Side-chain changes in a minibinder against a Sphingomonas TonB domain protein

Our target is a TonB C-terminal domain-containing protein from Sphingomonas.

Here is its sequence: MSVILLALAQAAQVTAFVSRSEGEEAPPALTVAATQESAASVPGDLSGLPELKFRRRRTMPPALSSFVRDEVAARRCEAADKRLRVNLAVLVAEDGQLRRIHPQAIGCPTVEQYASGVMLSMARANLLPVGETRWFRTSLLFQWQ

And here is the 72-residue minibinder we start from: GPKYKAEPQRDKNGNITFLQILDKDDDLVNVYRVSDVFPDVTKGLTTLQVLKELEKNGKVKISDYDLSNVDQ

The structures are computed rather than measured, so take every effect on binding as a prediction.

We begin with K5R, and with this change the binder's hold on the target should stay about the same. Position 5 is on the binder's first strand, where neither lysine nor arginine makes a lasting contact with the target. The starting sequence remains our working design.

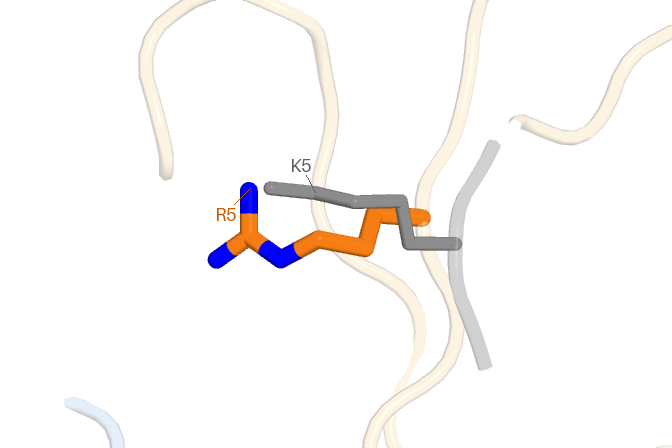
K5R is shown with no target residue near enough to draw; in the close-ups, the old side chain is gray, the new one orange and target residues blue. Here and below, any dashes link polar atoms that lie close in one sampled model; the text goes by what most predictions agree on, which may be fewer bonds.

The binder with F18L is predicted to fall far short of the working design. F18, on the second strand, rests against the target's F67 and Y114, and with leucine the binder can't be placed reliably. Leucine is still hydrophobic, so those two rings may need a larger, flat partner.

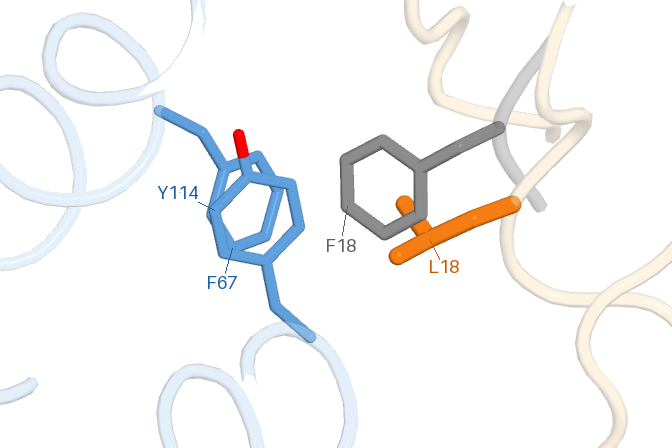
F18L is shown beside the target's F67 and Y114.

After F18Y, the binder is expected to hold on far more loosely than the working design. Tyrosine keeps the ring that meets the target's F67 and Y114, yet no convincing bound arrangement emerges. Perhaps the added hydroxyl finds no room there, or no hydrogen-bond partner.

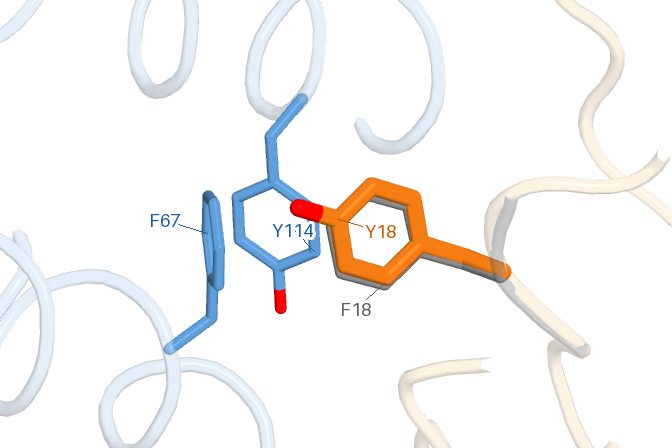
F18Y is laid onto the earlier design's pose, with the target's F67 and Y114.

With T17S, predicted binding is essentially unchanged. Neither threonine nor serine at this second-strand position steadily touches the target. A salt bridge between the binder's E7 and the target's R124 drops out at no apparent cost, and we stay with threonine.

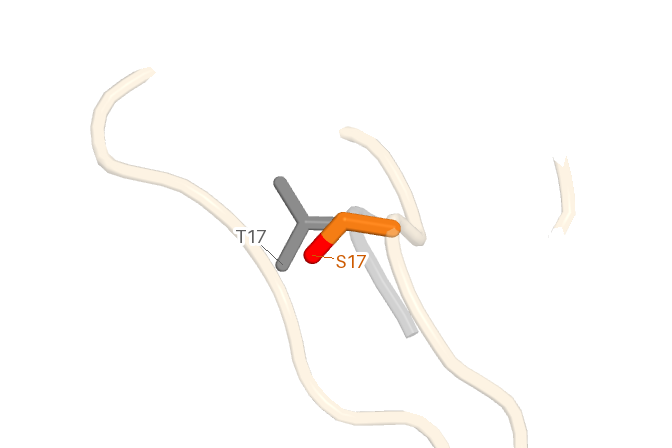
T17S is shown with no target residue close enough to appear.

Next comes F18G, and the computed affinity is much worse. Glycine removes the whole side chain that lay against the target's F67 and Y114, and the binder's placement becomes uncertain. Together with leucine and tyrosine, this suggests that phenylalanine is a closely fitted anchor.

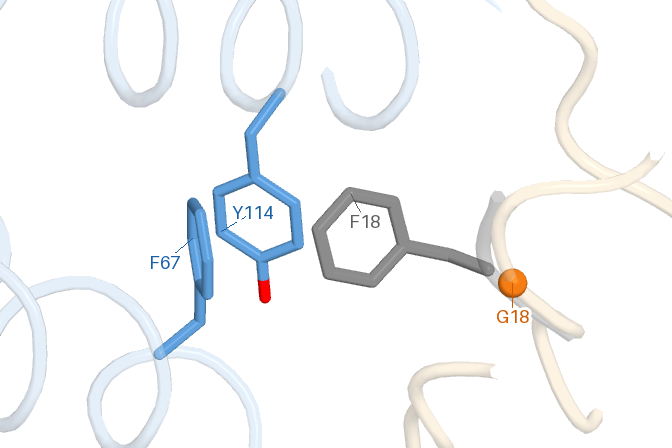
F18G is overlaid on the earlier design's pose, next to the target's F67 and Y114.

When we apply N30G, binding should weaken sharply. N30, on the third strand, only grazes the target's A63 and L64, yet the glycine variant has no well-defined position on the target. Such light contacts don't explain the loss, though glycine's flexibility may unsettle the strand.

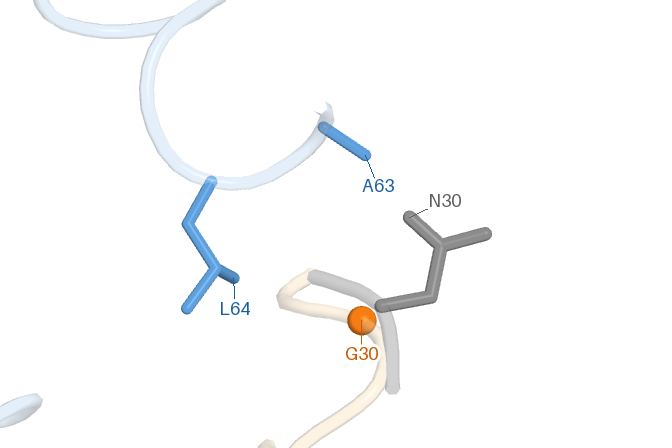
N30G is shown with the target's A63 and L64.

The binder carrying V31I is predicted to underperform the working design. V31, also on the third strand, sits against the target's L64 and Y114, while isoleucine leaves the binding geometry in doubt. Both are branched and hydrophobic, so the extra carbon may be more than this spot accepts.

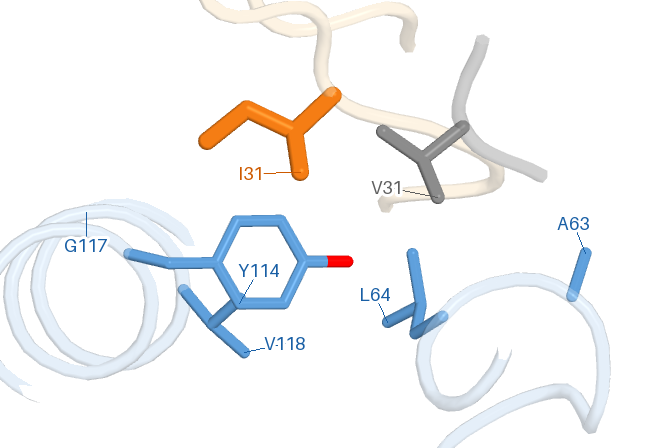
V31I appears among the target's A63, L64, Y114, G117 and V118.

After Q9I, the modelled grip is far looser than the working design's. From the first strand, Q9 hydrogen-bonds to the backbone of the target's Q113 and lies against its G117. Isoleucine's side chain cannot make that bond, which may be why this variant finds no dependable fit.

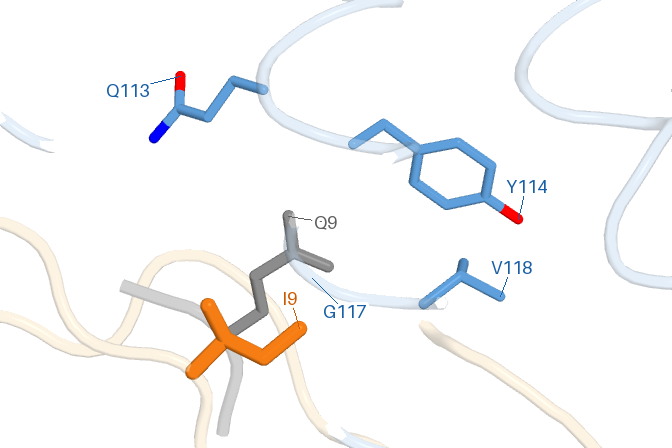
Q9I is shown with the target's Q113, Y114, G117 and V118.

With R33K, predicted binding improves. On the third strand, arginine leans on the target's F67 and forms a salt bridge with its D70. Lysine keeps the F67 contact, loses the bridge and brings its positive charge near the target's R76. The bridge from the binder's E7 to the target's R124 goes too, so these contacts don't account for the gain. We carry K33 into the working design.

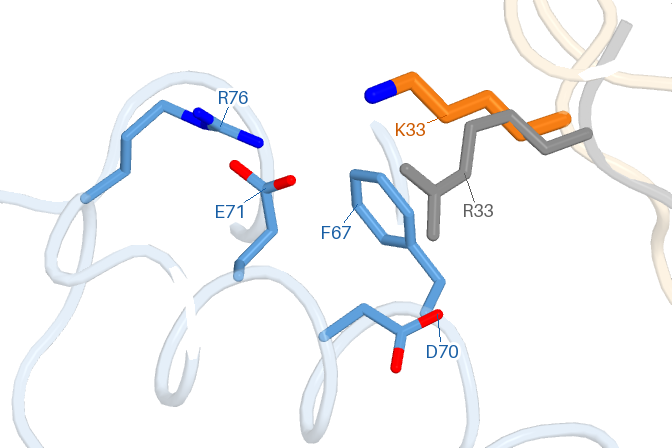
R33K is shown with the target's F67, D70, E71 and R76.

Now we make D26Q, and the computed affinity drops. This loop aspartate just brushes the target's R58, and glutamine brushes both R56 and R58, while the binder's L28 loses contact with the target's S121. A negative charge may be useful near those arginines even without a direct salt bridge.

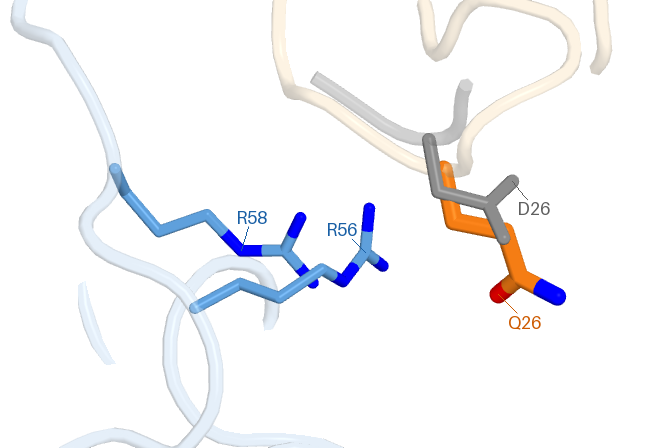
D26Q appears beside the target's R56 and R58.

When we apply Q20F, binding should strengthen. Glutamine, on the second strand, hydrogen-bonds to the target's S121 and the backbone of its G117. Phenylalanine gives up those bonds and settles against the target's L64, Y114, G117 and V118, a largely nonpolar patch that a ring probably covers better.

The neighbours adjust as well. The binder's E7 regains its bridge to the target's R124 and adds a hydrogen bond to S121, while the binder's L28 and V31 lose touch with the target's V118 and Y114, respectively. F20 joins K33 in the working design.

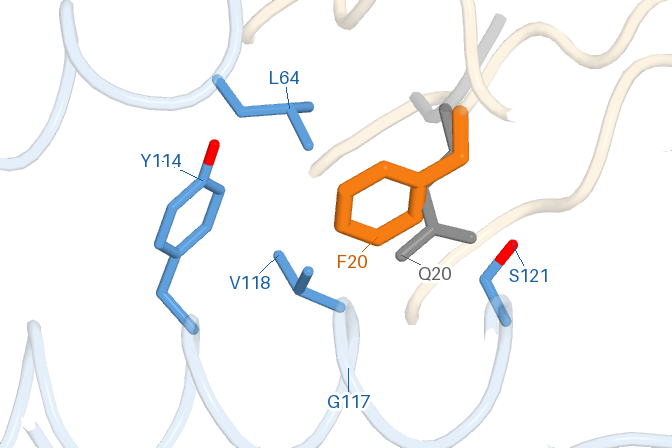
Q20F is shown among the target's L64, Y114, G117, V118 and S121.

The binder with E7L is expected to bind less well than this working design. On the first strand, glutamate supplies that hydrogen bond to the target's S121 and the salt bridge to R124. Leucine can only lie against R124, and the binder shifts. Nonpolar contact seems a poor substitute here.

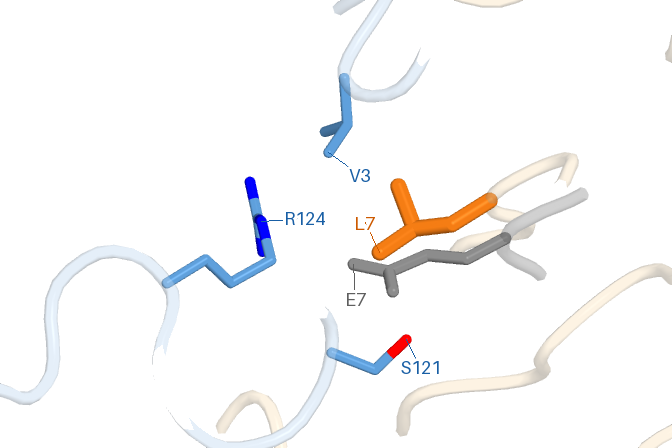
E7L is shown with the target's V3, S121 and R124.

After E7I, the binder is predicted to hold on far more loosely than the working design. Again both polar contacts go and the binder moves, but isoleucine hardly reaches the target's R124. Branching close to the backbone may deny it even the contact that leucine makes.

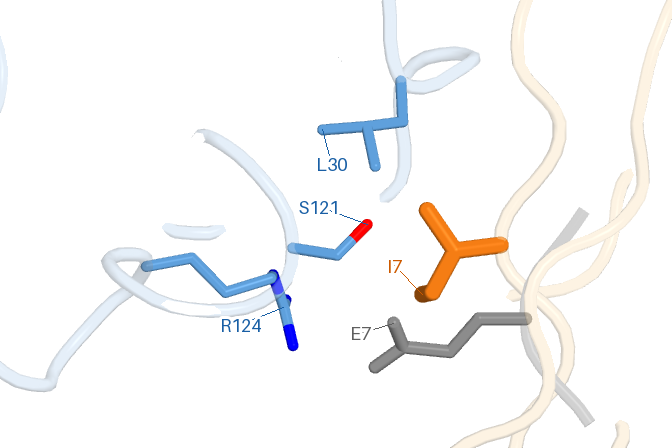
E7I is shown with the target's L30, S121 and R124.

With N30M, modelled binding is reduced. Where asparagine skims the target's A63 and L64, methionine makes real contact with A63, so the contacts offer no clear reason for the loss. Touching the target more closely doesn't guarantee a better design.

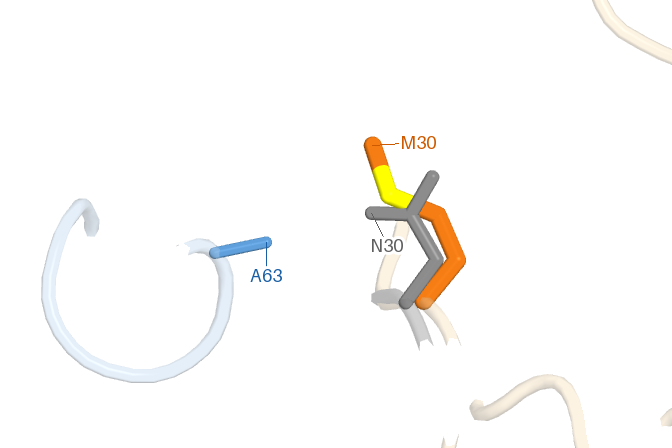
N30M appears next to the target's A63.

We turn to Q9N, and the predicted affinity falls. Asparagine keeps the amide but is one carbon shorter. It loses glutamine's hydrogen bond to the target's Q113 backbone and only grazes Q113, Y114 and G117. Taken with the isoleucine variant, this suggests that position 9 needs both a polar tip and enough reach.

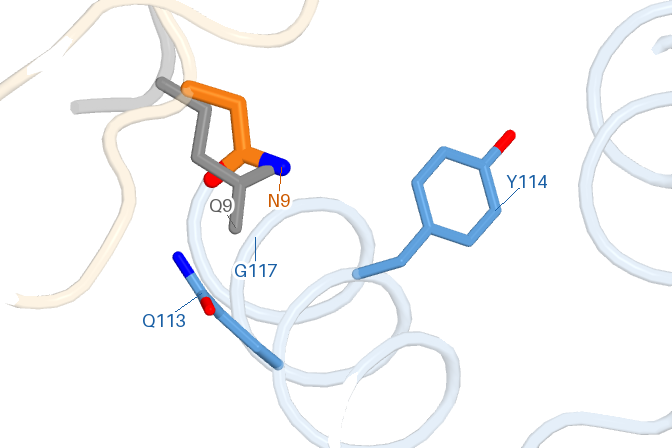
Q9N is shown with the target's Q113, Y114 and G117.

When we apply L28I, the hold on the target should tighten. In this binder loop, leucine and isoleucine both rest on the target's L64 and S121. The new contacts are elsewhere: the binder's E7 now also presses against S121, and its V31 against the target's A63. The different branching may help these neighbours seat themselves. I28 enters the working design.

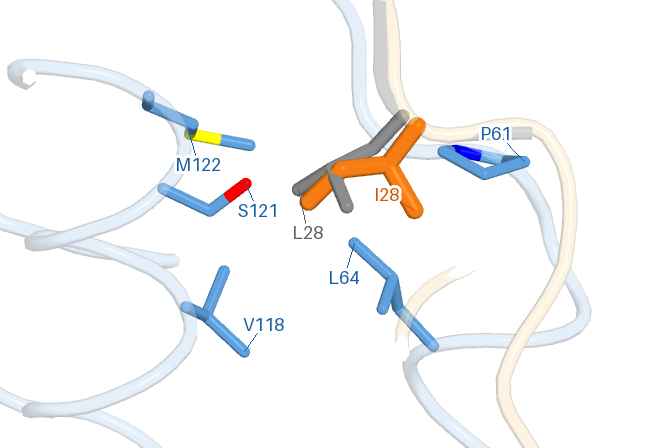
L28I appears among the target's P61, L64, V118, S121 and M122.

The binder with F18L, now made in this newer background, is predicted to fall far behind the working design. Once more, removing the ring that meets the target's F67 and Y114 leaves no trustworthy placement. The binder's added phenylalanine at position 20 apparently can't make up for it.

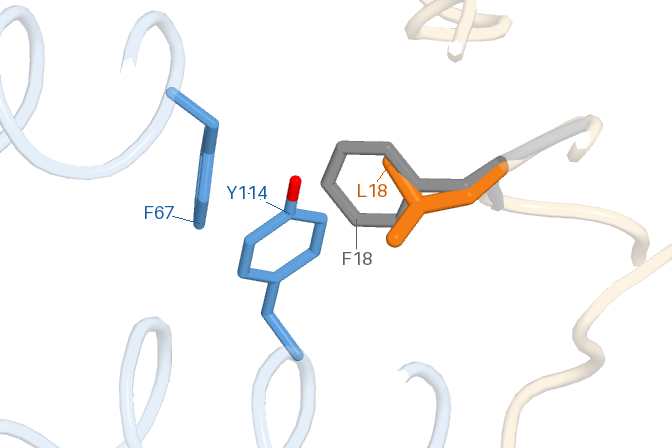
F18L is laid onto the earlier design's pose, beside the target's F67 and Y114.

After K33F, the computed grip is far looser than the working design's. Lysine lies along the target's F67, and although a ring might seem a natural partner for it, the variant's position on the target is unresolved. Since arginine and lysine both fit, this site may prefer a flexible chain with a positive tip.

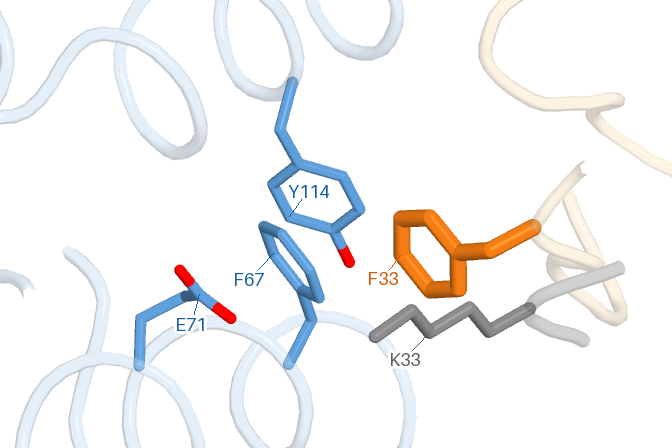
K33F is shown with the target's F67, E71 and Y114.

So the best design carries R33K, Q20F and L28I. It is predicted to bind far better than the starting design, and its interface is modelled with confidence.

Here is its sequence: GPKYKAEPQRDKNGNITFLFILDKDDDIVNVYKVSDVFPDVTKGLTTLQVLKELEKNGKVKISDYDLSNVDQ

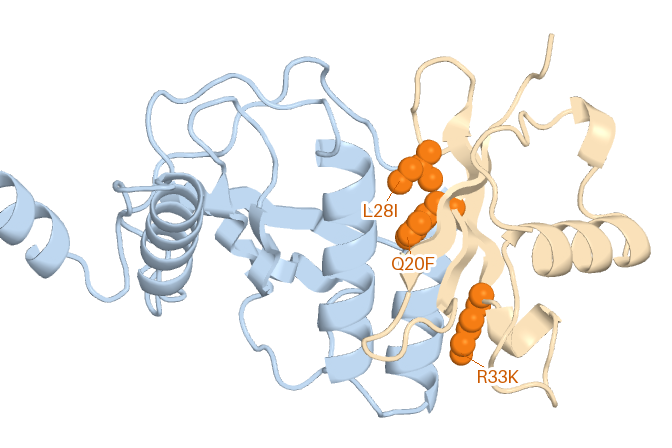
The whole final complex is shown with the target in pale blue, the binder in pale orange and the side chains changed by R33K, Q20F and L28I as orange spheres.

What, then, does this target want from a binder? The predictions favor a hydrophobic centre built on two phenylalanines, with F18 against the target's F67 and Y114, and F20 over its L64, Y114, G117 and V118. Beside them, shape matters: isoleucine is preferred at binder position 28 and valine at 31, both touching the target's L64. At 33, against the target's F67, lysine does best of the residues tried.

Around that centre, the predictions favor polar side chains. The binder's E7 meets the target's S121 and R124, and its Q9 reaches the backbone of the target's Q113. The binder's acidic loop faces the target's R58, with a backbone hydrogen bond from D25 and a salt bridge from D27, though no variant tests either residue.

They argue against replacing the binder's F18, even with tyrosine, and against branched hydrophobic residues at 7 or 9, a shorter amide at 9, extra bulk at 31 or phenylalanine at 33. They also favor keeping its D26 and N30, which scarcely touch the target and still do better than each replacement tried.